Designing a minibinder against a Chitinophaga DUF4240 protein

A phenylalanine on one of the target's helices lies against two helices of the starting binder, with tyrosines and acidic side chains nearby. The target is a DUF4240 domain-containing protein from Chitinophaga, and the binder is a 93-residue miniprotein. Every structure and binding effect here is computed; nothing is measured.

Target sequence: MNMQAIFDHFNTHQEIPVDDVTWMIANKLEVYNALQVRTNRNFAIRLLASLVDLRKTYMHDIGIQDIAFGCLMVALHRQIGDCLLVWKAKNTDFDTYCGVDIELVPFMGLPATIAYLKTNTDPDAAKALTYIAGCDEEEDFGDLDRYYAHNDQHWFMTM

Starting binder: SIVEYLIEELEKILEINDLEEIERELEELQEEFKRVVREIPDTGLDKREKRQIKNAFEKLLEAAENFTVEEAKVTVQYAVNFLERMLKRLEAQ

Predicted complex (target, then binder):
């Protein structure tokens, strides 16, 4: 199993099989490195959706760290609208809400994220704004540039 | 530890059968946690763990405000389980 085979299957079938997801959560750094070499937003979105769906079905097979990993893969493509996808993934269940880093949502920065969420009519956008408004900017978000400077070192990338 | 204390208090809340009482007890416990974190220099929790507990209380109060007693108790049980996993990680270090 390698990333090229996984990408080839995705490009042909528009799917990520369970065995490919299982391999990727065991090899997160290889996935990260492959997506840094060649970005693929549609793949990252599908990966996150697959992780969420598998967690809902087989909770003990997909940990909080794996959802956070999928969120990071989406966040790194830096498309502002995807902040809502990351927020929704954080809200998969009680544990993911508690444990998935809030820093993964404003990956384009707080001003851009807040501006986007204010214009979005999805009810989840209002919930995300309420959550962010309840945060202490320095304590909870601190230095987002520093957070995103060493993506291979996050707690959820090494678990 | 504060995590053990929170687990014990949430387990007492599981015995309550009145939703308004559950909500009051959760609010009091949340405020107690906030006070402990603010006033005690070394709680044994890092910033991430404190944030995770803050998030747990937000879900607990949402449940008590919007759902049945039974659904609120399910959410309390989820919080107990989450904190037990956190406690296990803290004891393993």
């Amino acid at each position: 199993m390698n990333m090229q085979a996984i990408f080839d299957h995705f490009n042909t079938h528009q799917e990520i099989p369970v065995d490919d997801v299982t391999w990727m959560i065991a090899n997160k750094l290889e996935v990260y490195n492959a997506l840094q070499v060649r970005t693929n937003r549609n793949f990252a979105i599908r990966l996150l959706a697959s992780l969420v769906d598998l967690r809902k079905t087989y909770m003990h097979d997909i940990g909080i760290q794996d959802i956070a990993f999928g969120c990071l893969m989406v966040a790194l493509h830096r498309q502002i609208g995807d902040c809502l996808l990351v927020w929704k993934a954080k809200n998969t269940d009680f544990d993911t809400y508690c444990g998935v880093d809030i820093e993964l949502v404003p990956f384009m920065g707080l001003p851009a994220t807040i501006a986007y969420l204010k214009t979005n009519t999805d009810p989840d956008a209002a919930k995300a704004l309420t959550y962010i408004a309840g945060c202490d900017e320095e304590e909870d978000f601190g230095d987002l540039d520093r957070y995103y400077a060493h993506n291979d070192q996050h707690w959820f990338m090494t678990m | 530890s504060i995590v053990e204390y929170l687990i014990e208090e949430l387990e007492k809340i599981l015995e309550i059968n009145d939703l308004e009482e559950i909500e009051r007890e959760l609010e009091e416990l949340q405020e107690e946690f906030k006070r402990v974190v603010r006033e005690i220099p070394d709680t044994g929790l890092d910033k991430r763990e404190k944030r995770q507990i803050k998030n747990a209380f937000e879900k607990l109060l949402e449940a008590a405000e919007n759902f049945t007693v039974e659904e609120a108790k399910v959410t309390v049980q989820y919080a107990v389980n989450f904190l037990e996993r956190m406690l296990k990680r803290l004891e393993a270090q």

That phenylalanine is the target's F94, and the binder meets it with helices 3 and 4. Every mutation is in the binder, and each mutant is compared with the incumbent, the best design so far.

1. The binder's K59, on helix 3, rests against the target's F94 and Y97, while Y78, on helix 4, touches F94. Would you call K59D with Y78L a gain or a loss for binding? A large predicted loss. Both replacements keep their partners, so the contacts alone do not explain it. Aspartate may suit the aromatic rings less well than lysine's long carbon chain, though either mutation could be responsible.

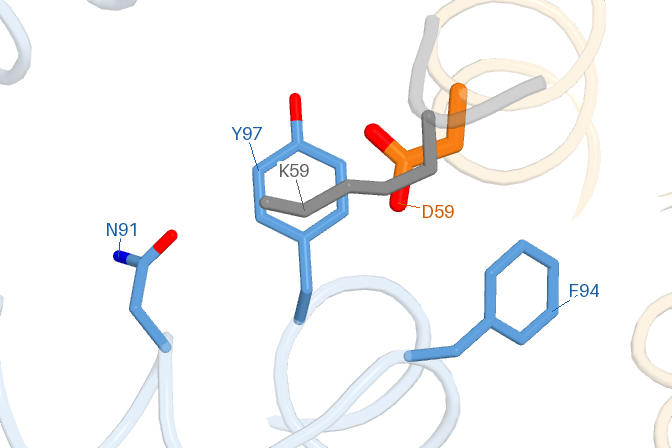
K59D beside N91, F94 and Y97, with the old side chain gray, the new one orange and target residues blue. Dashes in these pictures mark polar contacts in a single prediction; a bond that most other predictions lack is treated as absent in the text.

2. On helix 3, the binder's N55 lies against the target's Y97 and C98, hydrogen-bonding to Y131 and the C98 backbone, and A56 touches F94. Do N55K and A56T make the binder less effective? Yes, far less, by prediction. T56 stays on F94, but K55 only grazes C98, Y131 and C135. Lysine is probably too long for this snug polar spot, and a new salt bridge from the binder's K54 to E139 does not compensate.

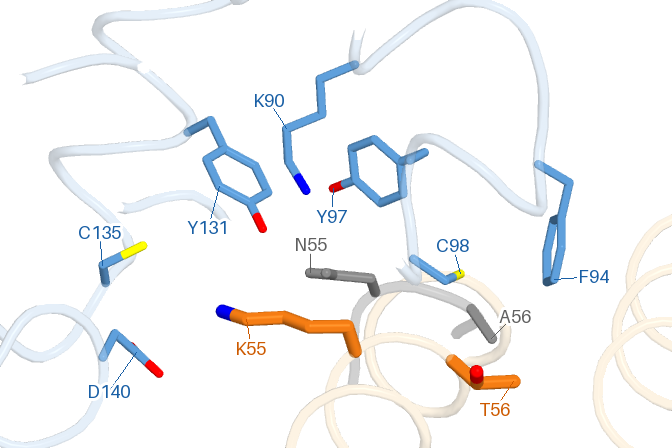
N55K and A56T near the target's F94, Y97, C98 and Y131.

3. The binder's R51, on helix 3, forms salt bridges with the target's D101 and E103 and a hydrogen bond to the D140 backbone; A79, on helix 4, touches F94. Do R51Q and A79L reduce affinity? Yes, the computed drop is large. Q51 loses the bridges, while both L79 and the binder's T75 lose hold of F94. Leucine may crowd the ring, adding to any cost of the lost charge.

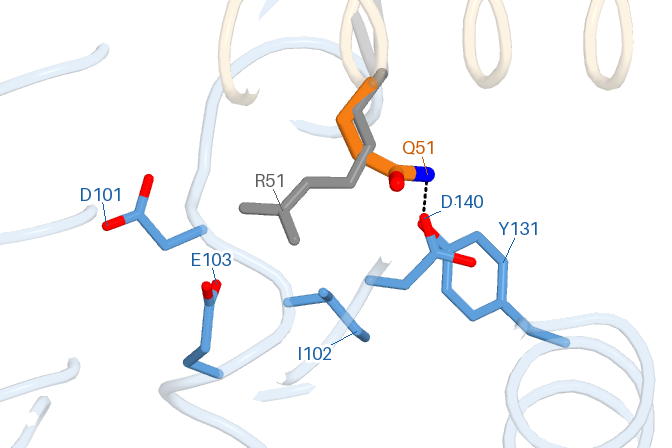
R51Q with the target's D101, E103, Y131 and D140.

4. The binder's E58, on helix 3, hydrogen-bonds to the target's Y97, and A79 meets F94. Do E58Y and A79I make it stickier? No, it is modelled as much less sticky. Y58 lies against Y97 and Y131 and bonds to the G134 backbone, and I79 touches F94. Yet the binder's Q52, T75 and F82 each lose a contact, suggesting that added bulk nudges the helices out of place.

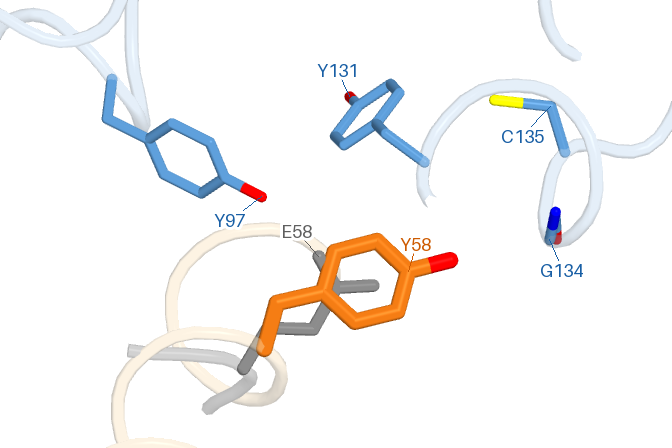
E58Y among the target's Y97, Y131 and G134.

5. The binder's R51 pairs with the target's D101 and E103, and R85, on helix 4, with D95. Is R51L with R85F a gain, a loss or neutral? Neutral, as predicted, so the incumbent stays. The salt bridges vanish, but L51 settles against D140 and F85 against I64. New nonpolar contact may repay the lost charge pairs, so neither arginine appears indispensable.

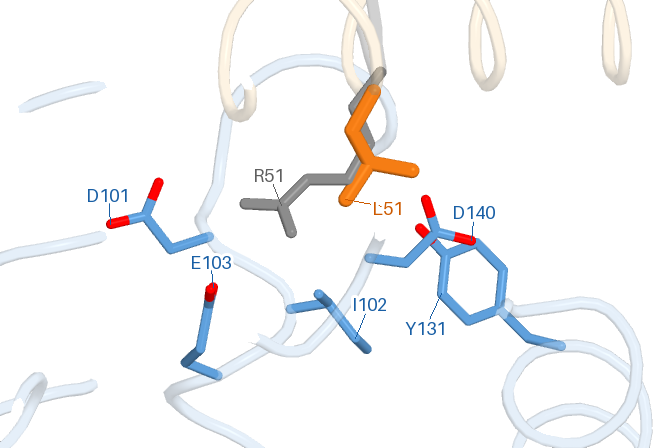
R51L near the target's D101, E103 and D140.

6. The binder's A56 touches the target's F94, and K59 touches both F94 and Y97. Which way do A56K and K59M shift affinity? Sharply downward, the prediction says. The mutant cannot be placed reliably on the target, leaving no new contacts to interpret. A long lysine may simply not fit where alanine meets the ring, but that is conjecture.

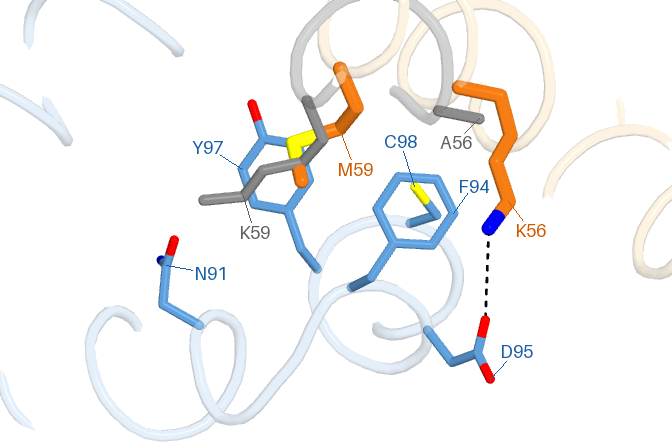
K59M and A56K with the target's F94, D95 and Y97.

7. On helix 4, the binder's V74 has no lasting contact with the target, and Y78 leans on F94. What is your verdict on V74T with Y78K, gain or loss? A predicted gain, and this mutant becomes the incumbent. T74 remains clear of the target and K78 still touches F94, so the contacts offer no explanation. Extra positive charge may suit this acidic surface.

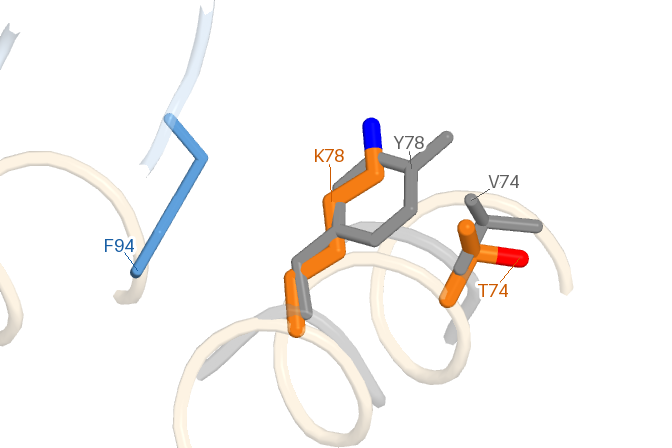
Y78K and V74T with the target's F94.

8. In the new incumbent, R51 touches the target's I102 and bridges to E103 and D140, while K59 still lies on F94 and Y97. Do R51T and K59Y leave the binder less effective? Yes, much less in the model. T51 has no stable partner. Y59 keeps both rings, but the binder's E58 loses its bond to Y97. Threonine's short reach and tyrosine's bulk could both contribute.

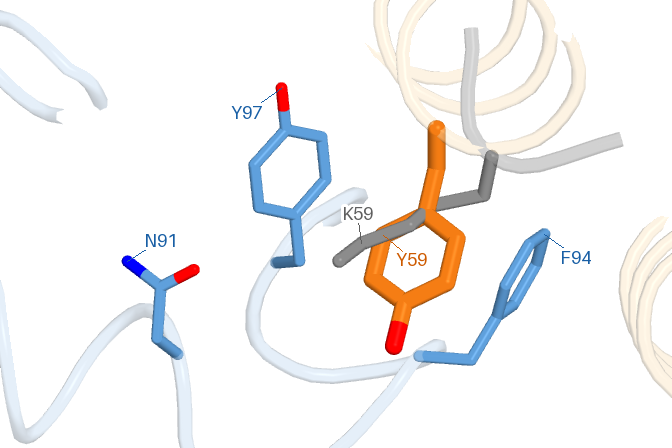
K59Y beside the target's N91, F94 and Y97.

9. Take the same two binder residues, R51 at the acidic patch and K59 on the rings. Do R51S and K59Q lower affinity? Yes, predicted affinity falls. Q59 keeps both rings and adds a hydrogen bond to the F94 backbone, but S51 holds nothing steadily. The binder's K47 and K54 pair with E103 and D140 instead, apparently too little to make up the difference.

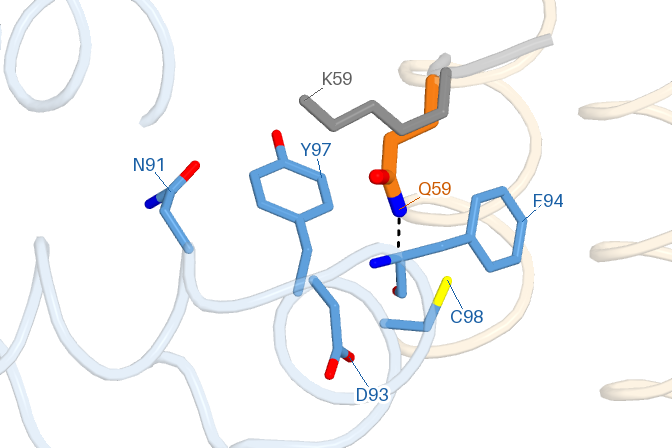
K59Q near the target's D93, F94 and Y97.

10. On helix 3, the binder's R48 rests on the target's W155, while Q52 covers C98 and G99 and bonds to the G99 backbone. Is the binder stickier with R48L and Q52S? No, it is expected to be less sticky. L48 keeps W155, and S52 bonds to the C98 backbone but gives up G99. Shorter reach and one fewer positive charge near D101 are both plausible costs.

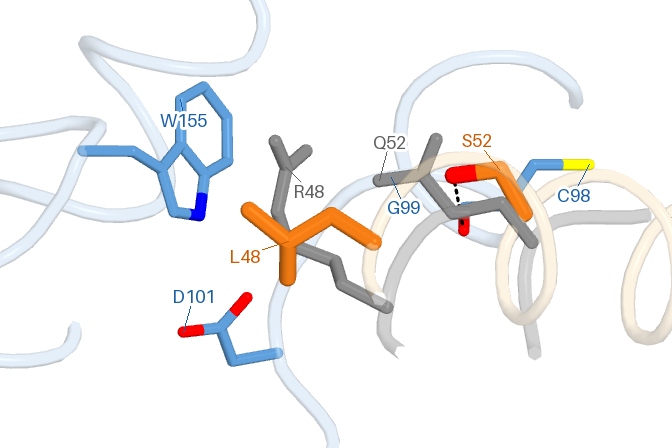
Q52S and R48L with the target's C98, G99, D101 and W155.

11. The binder's E20, on helix 2, has no regular target contact; N55 nestles among the target's Y97, C98 and Y131, bonding to the last two. How would you label E20K with N55D: gain, loss or neutral? A computed gain, and both mutations pass into a new incumbent. D55 gives up the C98 backbone bond, keeps the Y131 bond and gains a salt bridge to the target's K90. That bridge is the likeliest reason, although K20, still out of contact, could help through overall charge.

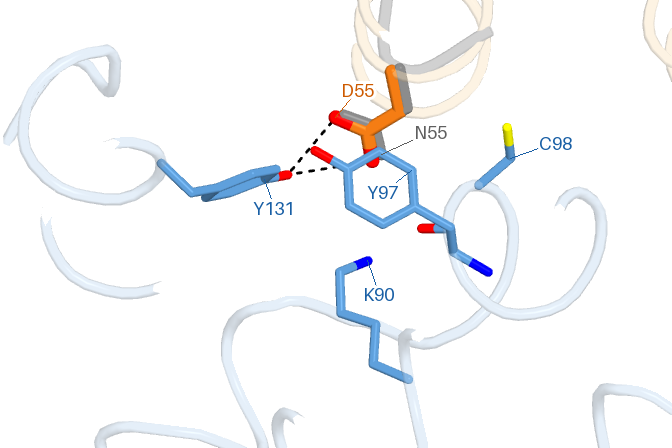
N55D amid the target's K90, Y97, C98 and Y131.

12. The binder's D55 now pairs with the target's K90, and A79 still touches F94. In which direction do D55N and A79G move affinity? Downward, in the calculation. N55 regains the C98 backbone bond but loses K90. G79 scarcely reaches F94, though the binder's L60 now touches it. Glycine also tends to weaken helices, so both mutations are suspects.

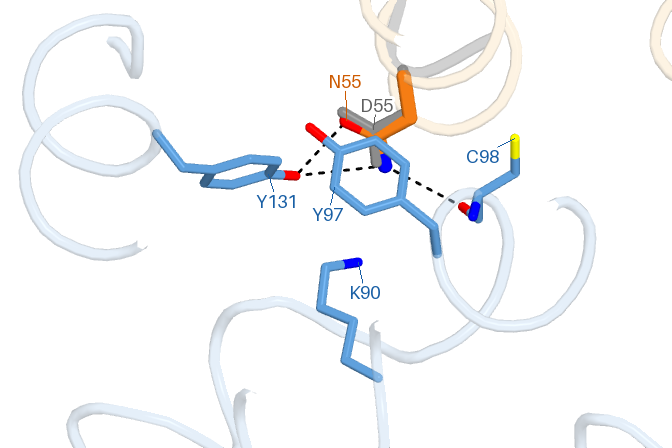
D55N with the target's K90, Y97, C98 and Y131.

13. The binder's D55 bridges to the target's K90, whereas V69, on helix 4, has no persistent contact. Do you expect a gain or a loss from D55N with V69L? A loss is predicted. N55 again trades the salt bridge for the backbone bond, and L69 stays off the target. With K20 retained, this is good evidence that the aspartate matters, though an indirect effect of L69 remains possible.

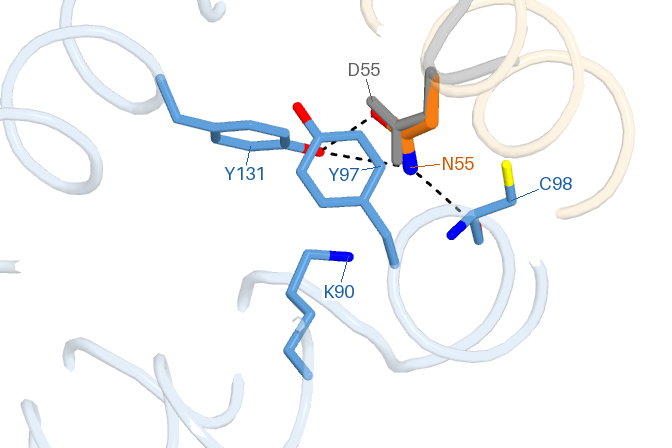
D55N alongside the target's K90, C98 and Y131.

14. Return to the binder's D55, held by the target's K90 and Y131, and A79, on F94. Do D55S and A79G make a less effective binder? Yes, according to the model. S55 preserves the Y131 hydrogen bond but has no bridge to K90, and G79 hardly meets the ring. The hydrogen bond alone seems insufficient, though glycine again clouds the comparison.

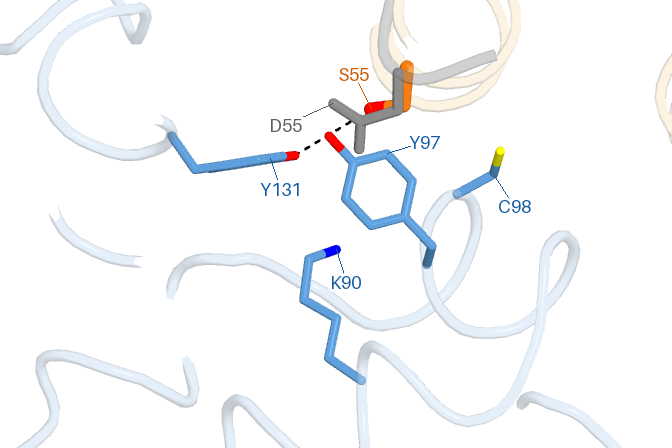
D55S near the target's K90, Y97 and Y131.

15. The binder's K59 spans the target's F94 and Y97, and A79 meets F94 from the other helix. Do K59E and A79S weaken affinity? Yes, the predicted fall is steep. Both replacements keep their partners, so the contacts reveal little. Perhaps an acid is unwelcome near this acidic target surface, or serine's hydroxyl is poorly accommodated against the ring.

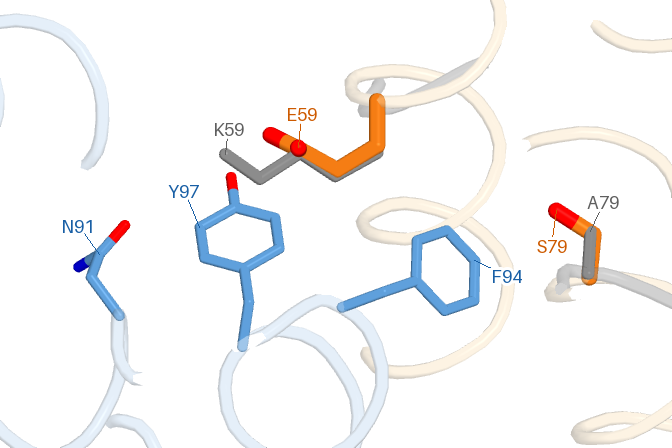
K59E and A79S with the target's N91, F94 and Y97.

16. The binder's R51 bridges to the target's E103 and D140, and F82, on helix 4, covers F94, D95 and C98. Do R51N and F82E give a stickier binder? No, one computed to be far less sticky. N51 only brushes I102 and D140. E82 still touches F94 and C98 but brings negative charge close to D95. Repulsion probably compounds the loss of the aromatic ring and the salt bridges.

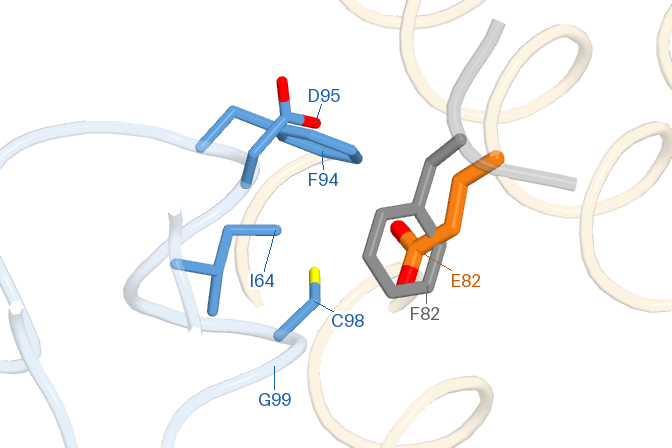
F82E among the target's F94, D95 and C98.

The best design overall is mutant 11, carrying E20K, N55D, V74T and Y78K. It is predicted to bind far better than the start, and its interface is modelled with confidence.

Final binder: SIVEYLIEELEKILEINDLKEIERELEELQEEFKRVVREIPDTGLDKREKRQIKDAFEKLLEAAENFTVEEAKTTVQKAVNFLERMLKRLEAQ

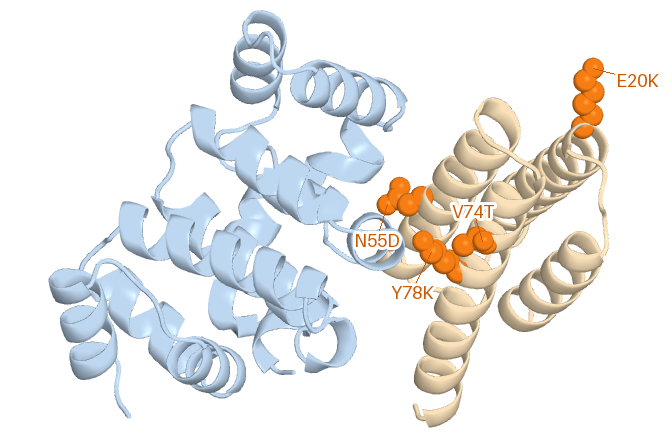
The final complex, with the target pale blue, the binder pale orange and side chains changed from the start as orange spheres.

What, then, does this target want? Because the mutations come in pairs, each single-position lesson is an inference. Around the target's F94, the predictions favor the binder's aromatic F82, small A56, T75 and A79, and the long carbon chains of K59 and K78. At binder position 55 they favor aspartate, which reaches both K90 and Y131, flanked by Q52 on C98 and G99 and by E58 on Y97.

Facing the target's acids, the predictions favor keeping R48, R51 and R85, although leucine at 51 with phenylalanine at 85 does about as well in the starting design. They argue against shorter polar residues at 51, lysine at 55, larger side chains at 56 or 79, glycine at 79, and acids at 59 or 82.